Reshaping a minibinder against a tetratricopeptide repeat protein

The target was a tetratricopeptide repeat-containing protein, or possibly one domain of it. The site considered here was a mostly helical surface mixing acidic and hydrophobic side chains.

Target sequence: MKNIDKYLFQALDNYPYSLEETTEALDYALSYDAKNVTALCLYARIEAEQLYNYDAAKNYFEEALAINMEAVAVYPHYIDTLLLNEDYDEASKLIDFALTVKGINKMAILLKKVHLLERQLKLKEALKLIKEVKLVVYNNDTYDLEETQKRLEAKKELLKPKKKSKDKKSEKKDKKSKKKND

The starting minibinder, 67 residues long: SEEKREFRRNFIRNLRELAEELDSLADEILEESGNEPLADIFRKVARNVIKRADEKEEALERELAAA

Structure prediction before any mutation:
């Protein structure tokens, strides 16, 4: 087994439990091969998810994809980072591009699009998309789809208070009429 | 310790070689398509890789000066 594989396995074993051990192992892996896309991707994830250094994370993701634009495992993490940093326009563009990448898990990327729409409070569009995903799902990842749909429906219901206000207005008019009859 | 320093020097060298490759890809993009926005992305990545190489070289020099 090559030294790169040893250090990469060591980094993966320690993430996220010990950042110091994980970053030390990643530095060794990258010192052996600076083009190690998996190591760059894990470094980017540390920067975004543990350190909240979103610019640094984006630089590592961009580097990984410049080395190999067909590294399908990078895209979900890069999209997640853009969503965390509320870079919604960039996330939308990256999602559209990721759906064109050979070998991409299209369902996983479409779920990222549902989350993008949810964060933008475009709940009707998010629900339409998740229903379309359910129609074409071949695998067994239905639990995540159902939980996501339930969350979207609940949020949509919370945004509907206007009809109840109209009913209260009608009741108030009836009370005024009773006062006049006295 | 010298073995550890040799790995760090190799890392710095590999980063600088990667930056040269990314700049060469930017040149190819301009020659093949004239796509300046895409070539600029590759040059930006190359500059960030050089910045990381410089930071690691500076850290190594500080440790050598302290020893």

All structures and binding outcomes here were computed, not measured. Each mutant was made from the best design so far and compared with it.

As for the first mutant, R52W with K56Y, the binder ended up with weaker predicted binding. Two positive side chains on its second helix became aromatic. Neither this mutant nor the starting design could be placed reliably on the target, so contacts offered no explanation.

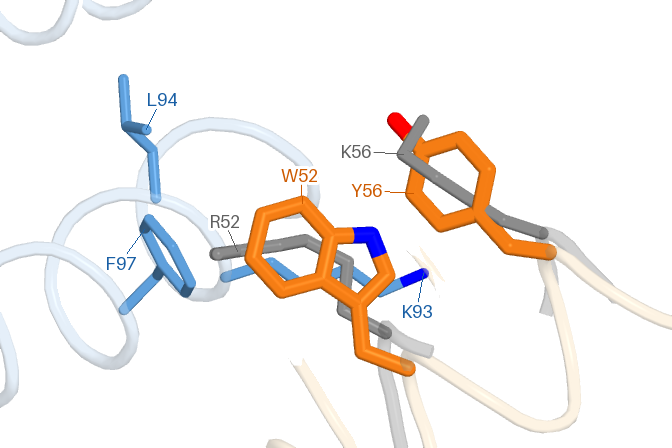
R52W and K56Y near target K93, L94 and F97, with the old binder laid onto the new pose, old side chains gray, new ones orange and target residues blue. Only one of the repeated predictions is pictured each time, with dashes for its possible hydrogen bonds; the text follows the consensus of the predictions, so the two can differ.

The binder was next changed by R52V, and predicted binding suffered. With a small, branched valine there, its position remained uncertain.

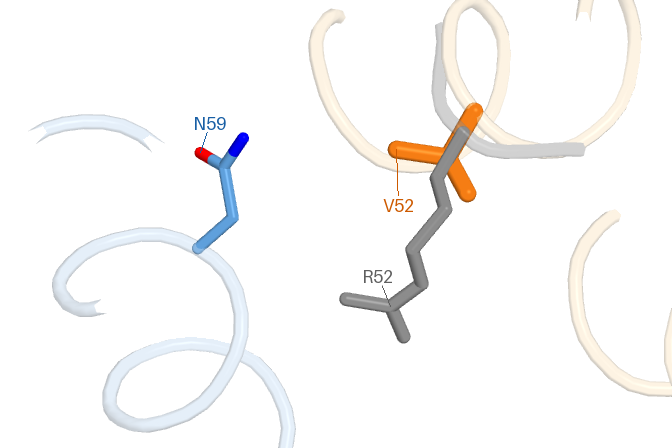
R52V near target N59, with the old binder laid onto the new pose.

The mutant with K4V and F11T was predicted to bind worse. It removed a charge and a ring from the first helix, again with no dependable interface to interpret.

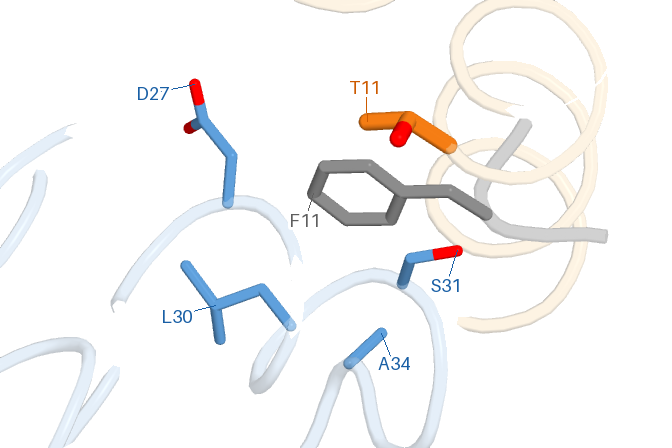
F11T beside target D27, L30, S31 and A34.

I41W made predicted binding far stronger. The binder now had a well-defined position, with the tryptophan on its second helix lying against target E62, L65, A66 and M69. The broad ring probably covered this largely hydrophobic patch better than isoleucine could. This became the best design so far.

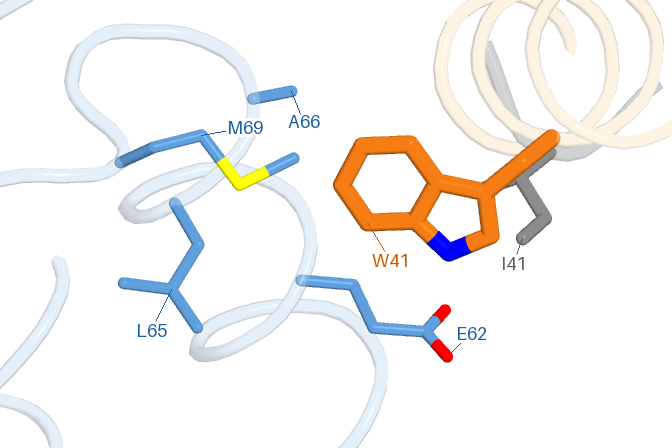
I41W beside target E62, L65, A66 and M69.

With N14M and K44Y, predicted binding ended up far worse. Binder N14 had made a hydrogen bond to the backbone of target S31, and binder K44 a salt bridge to target E62. The mutant had no clear placement, and losing either polar contact could have been responsible.

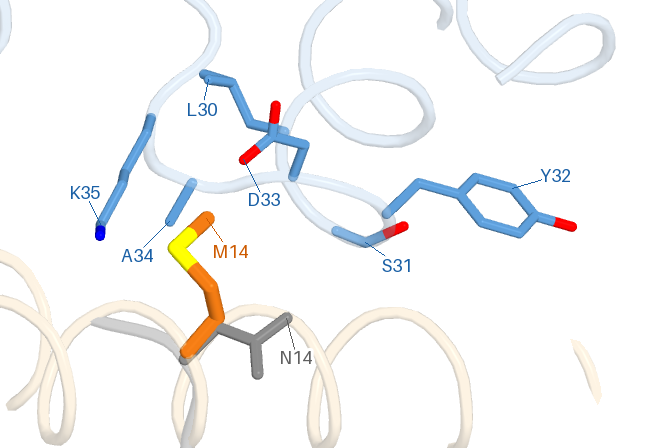
N14M near target L30 through K35, with the mutant laid onto the earlier pose.

The binder was changed by K4Y, F11Y and R52Y, and a steep drop in predicted binding followed. Binder K4 and R52 had formed salt bridges with target E24 and E63 respectively, with R52 also against target Y60. Binder F11 had rested on target D27, L30 and S31. The placement became unreliable, perhaps because positive charge was removed opposite an acidic surface.

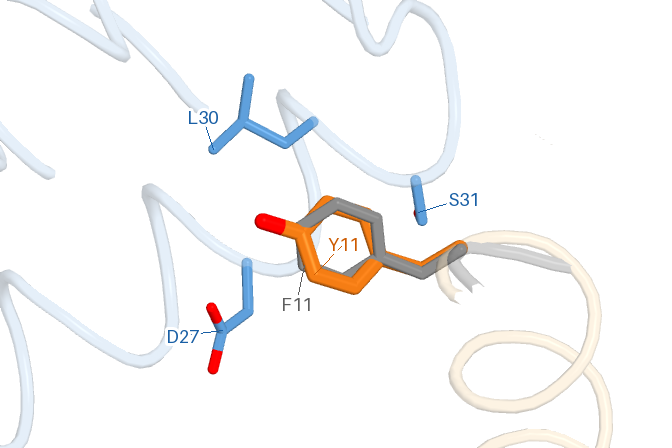
F11Y near target D27, L30 and S31, with the mutant laid onto the earlier pose.

The mutant carrying F11Y, F42V and A46R was predicted to bind about as well, and was not kept. Binder Y11 retained target L30 and S31 but traded D27 for A34. Binder V42 lost the phenylalanine's contact with target A66, and position 46 made no lasting contact in either form. The effects may have been small or may have cancelled.

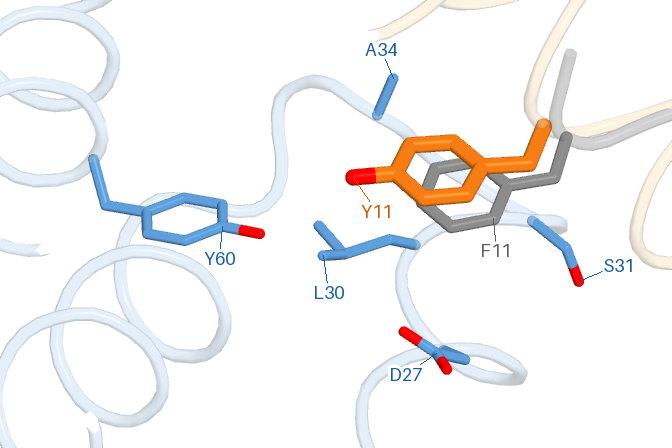
F11Y beside target D27, L30, S31, A34 and Y60.

L18V, W41A and N48R made modelled binding far weaker. Binder L18 had sat against target K35, E63 and I67, and binder N48 had hydrogen-bonded to target N59. Stripping the W41 ring from its patch was a plausible reason the binder no longer settled, though the other mutations could have contributed.

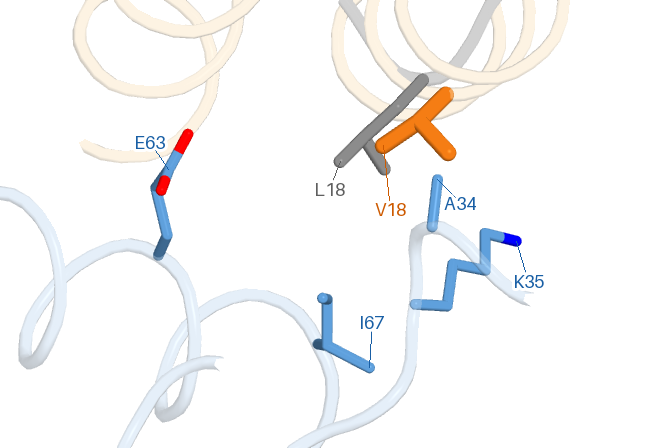
L18V beside target A34, K35, E63 and I67.

As for K4A, L22F and V45A, predicted binding ended up much worse, with no trustworthy placement. Binder K4 had paired with target E24, binder L22 had grazed target A66, and binder V45 had nestled against target E62, E63 and A66. Alanine at 45 may have left a gap, or phenylalanine at 22 may have crowded its neighbours.

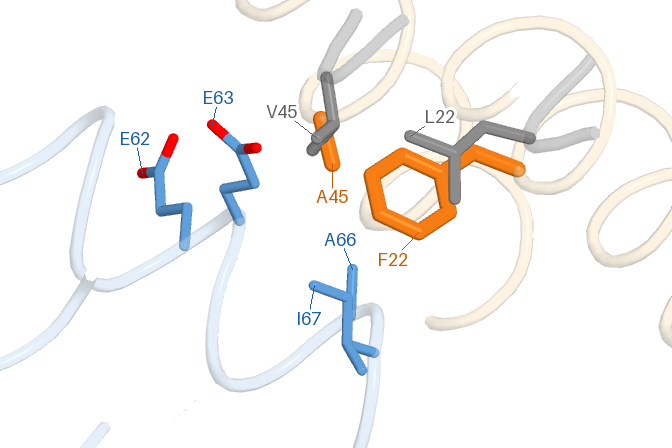
V45A and L22F beside target E62, E63, A66 and I67.

The binder then received F11N and V45Y, which severely impaired predicted binding and left its position unclear. Asparagine removed the ring beside target L30, while tyrosine put a bulky one where valine had fitted against target A66. Position 45 may need a medium-sized side chain, but it was never changed alone.

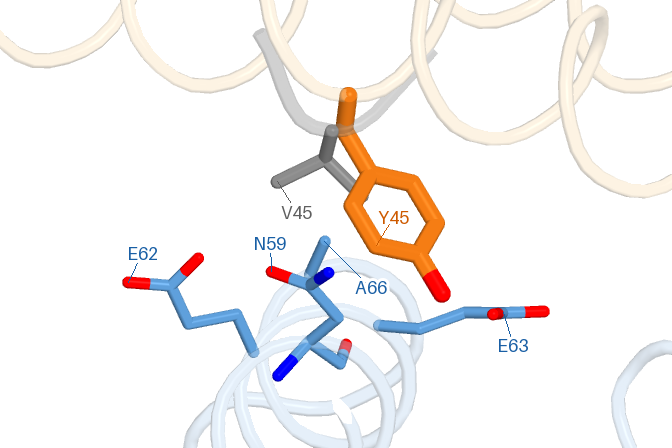
V45Y near target N59, E62, E63 and A66, with the mutant laid onto the earlier pose.

The K56M mutant was expected to bind far worse. Neutral methionine could not keep the lysine's salt bridge to target D27, and the binder lost its defined position. That charge pair seemed to matter in this particular design.

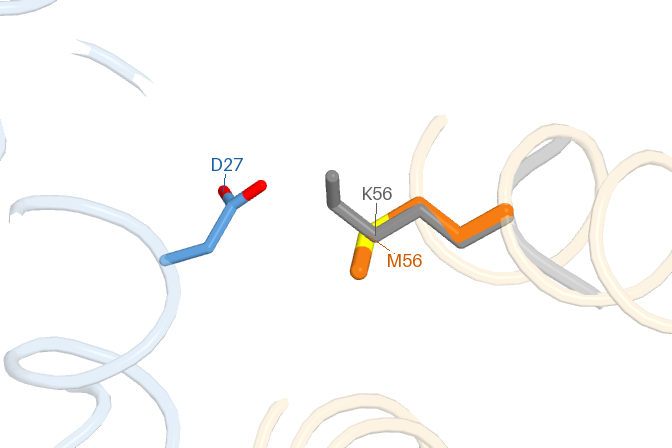
K56M near target D27, with the mutant laid onto the earlier pose.

K4L, F11L and K56F made predicted binding much weaker. Hydrophobic residues replaced the lysines paired with target E24 and D27, and the ring beside target L30 went too. Any of these could have unsettled the binder, whose placement became doubtful.

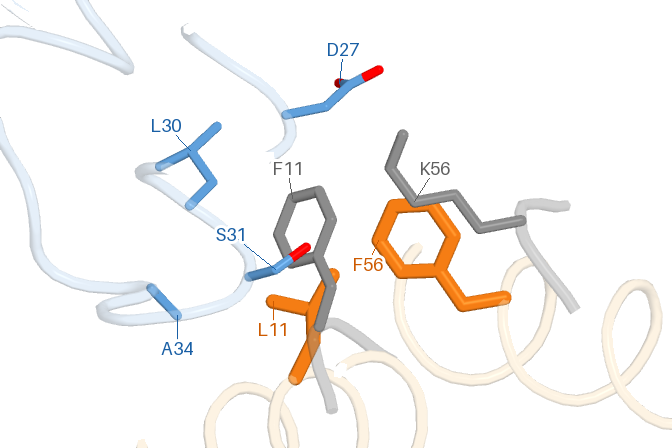
F11L and K56F beside target D27, L30, S31 and A34.

With L22E, computed binding ended up far worse, and no convincing complex emerged. The leucine had only brushed target A66, so lost contact alone explained little. A negative charge may have been costly beside a hydrophobic patch on an acidic surface, or may have disturbed the binder's own helices.

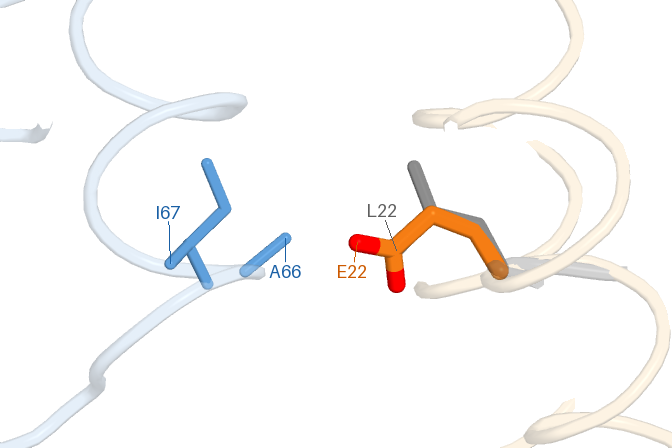
L22E near target A66 and I67.

The binder was changed by F11Y, E55R and K56M, and predicted binding improved. Binder Y11 kept target L30 and S31 but not D27, binder M56 gave up the salt bridge to that same aspartate, and position 55 had no consistent contact before or after. These contacts did not explain the gain, especially as K56M alone had been so harmful. E55R may have compensated by making the binder more positive, but no mutant isolated it. All three mutations were carried forward.

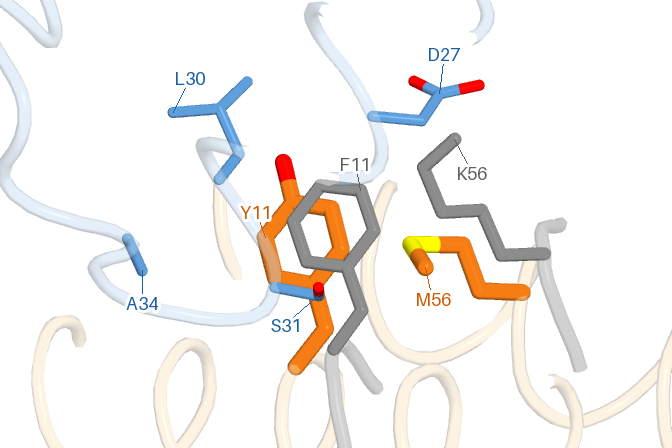
F11Y and K56M beside target D27, L30, S31 and A34.

The mutant with W41F and N48T was predicted to bind about as well, and was set aside. Binder F41 still covered target E62, A66 and M69, though not L65. Binder T48 touched target N59 without the earlier hydrogen bond, and binder K4 lost its salt bridge to target E24. A smaller aromatic ring at 41 apparently sufficed here.

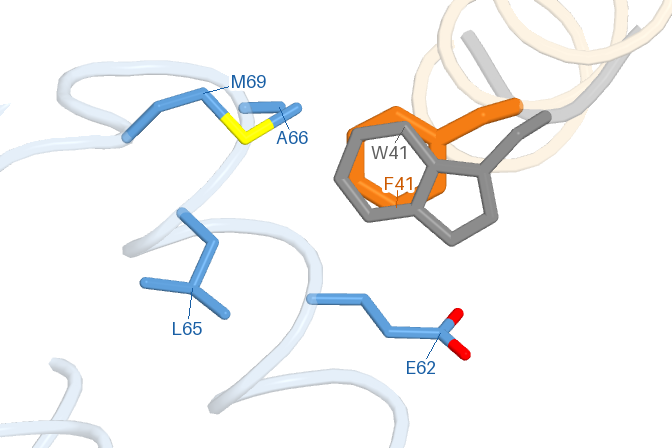
W41F beside target E62, L65, A66 and M69.

L15A and L25K made predicted binding far stronger, and both were kept. Binder L15 had lightly touched target A34 and E63, whereas alanine only skimmed A34. Position 25 had no regular contact either way. The new contacts appeared elsewhere: binder F7 and Y11 met target D27, and binder N10 met target S31, although binder K4 lost target E24. The pair may have let the first helix settle more snugly, but their separate roles were unresolved.

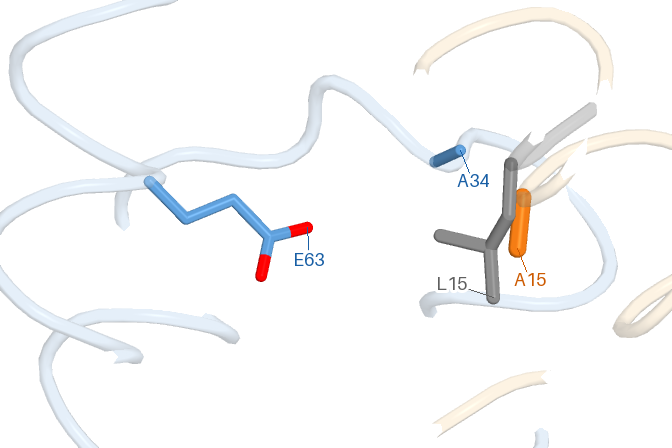
L15A near target A34 and E63.

As for E21S, predicted binding ended up about the same, and the mutation was not kept. Serine gave up the glutamate's salt bridge to target K35, suggesting that this pair added little, as is common for charges exposed to water.

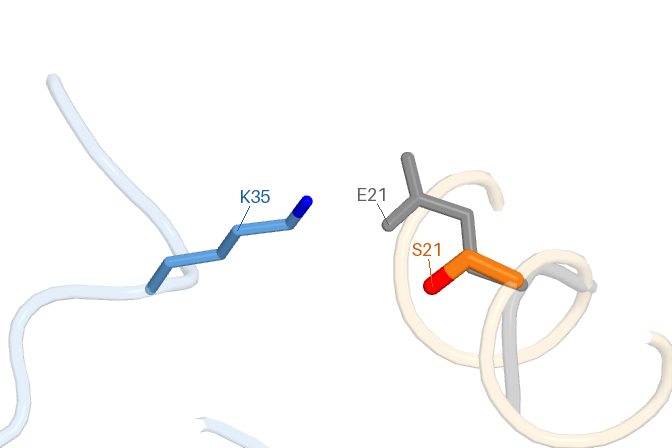
E21S near target K35.

The best design overall carried F11Y, L15A, L25K, I41W, E55R and K56M. It had a confidently modelled interface and was predicted to bind far better than the start.

Final sequence: SEEKREFRRNYIRNARELAEELDSKADEILEESGNEPLADWFRKVARNVIKRADRMEEALERELAAA

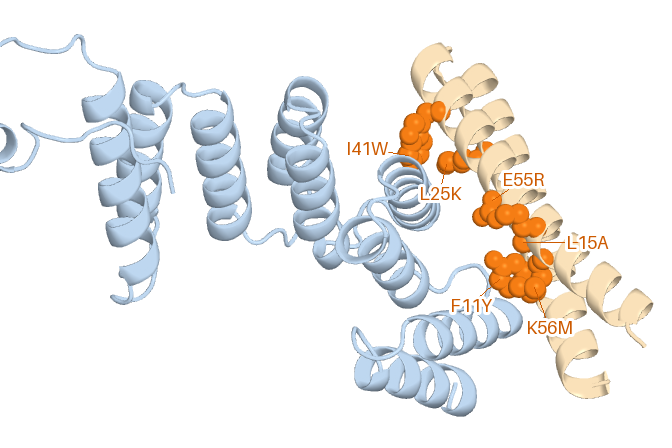
The whole final complex, with the target pale blue, the binder pale orange and side chains that differ from the start as orange spheres.

The predictions favored an aromatic residue at binder position 41, over target E62, L65, A66 and M69. Tryptophan there was the only single mutation to bring a gain. Hydrophobic binder residues L18, L22, F42 and V45 gathered around target A66 and I67. On the first helix, rings at 7 and 11 covered the area around target D27 and S31, while binder N14 hydrogen-bonded to the S31 backbone. Positive binder residues K44 and R52 complemented target E62 and E63, and a small polar residue at 48 met target N59.

The predictions also favored two groups of binder mutations, best kept as sets: L15A with L25K, and F11Y with E55R and K56M. They argued against glutamate at 22 and against K56M alone. Less certainly, because these mutations came in combinations, they disfavored removing the ring at 11 or 41, making 45 much smaller or larger, or replacing binder N14, K44 or R52 with hydrophobic or aromatic side chains.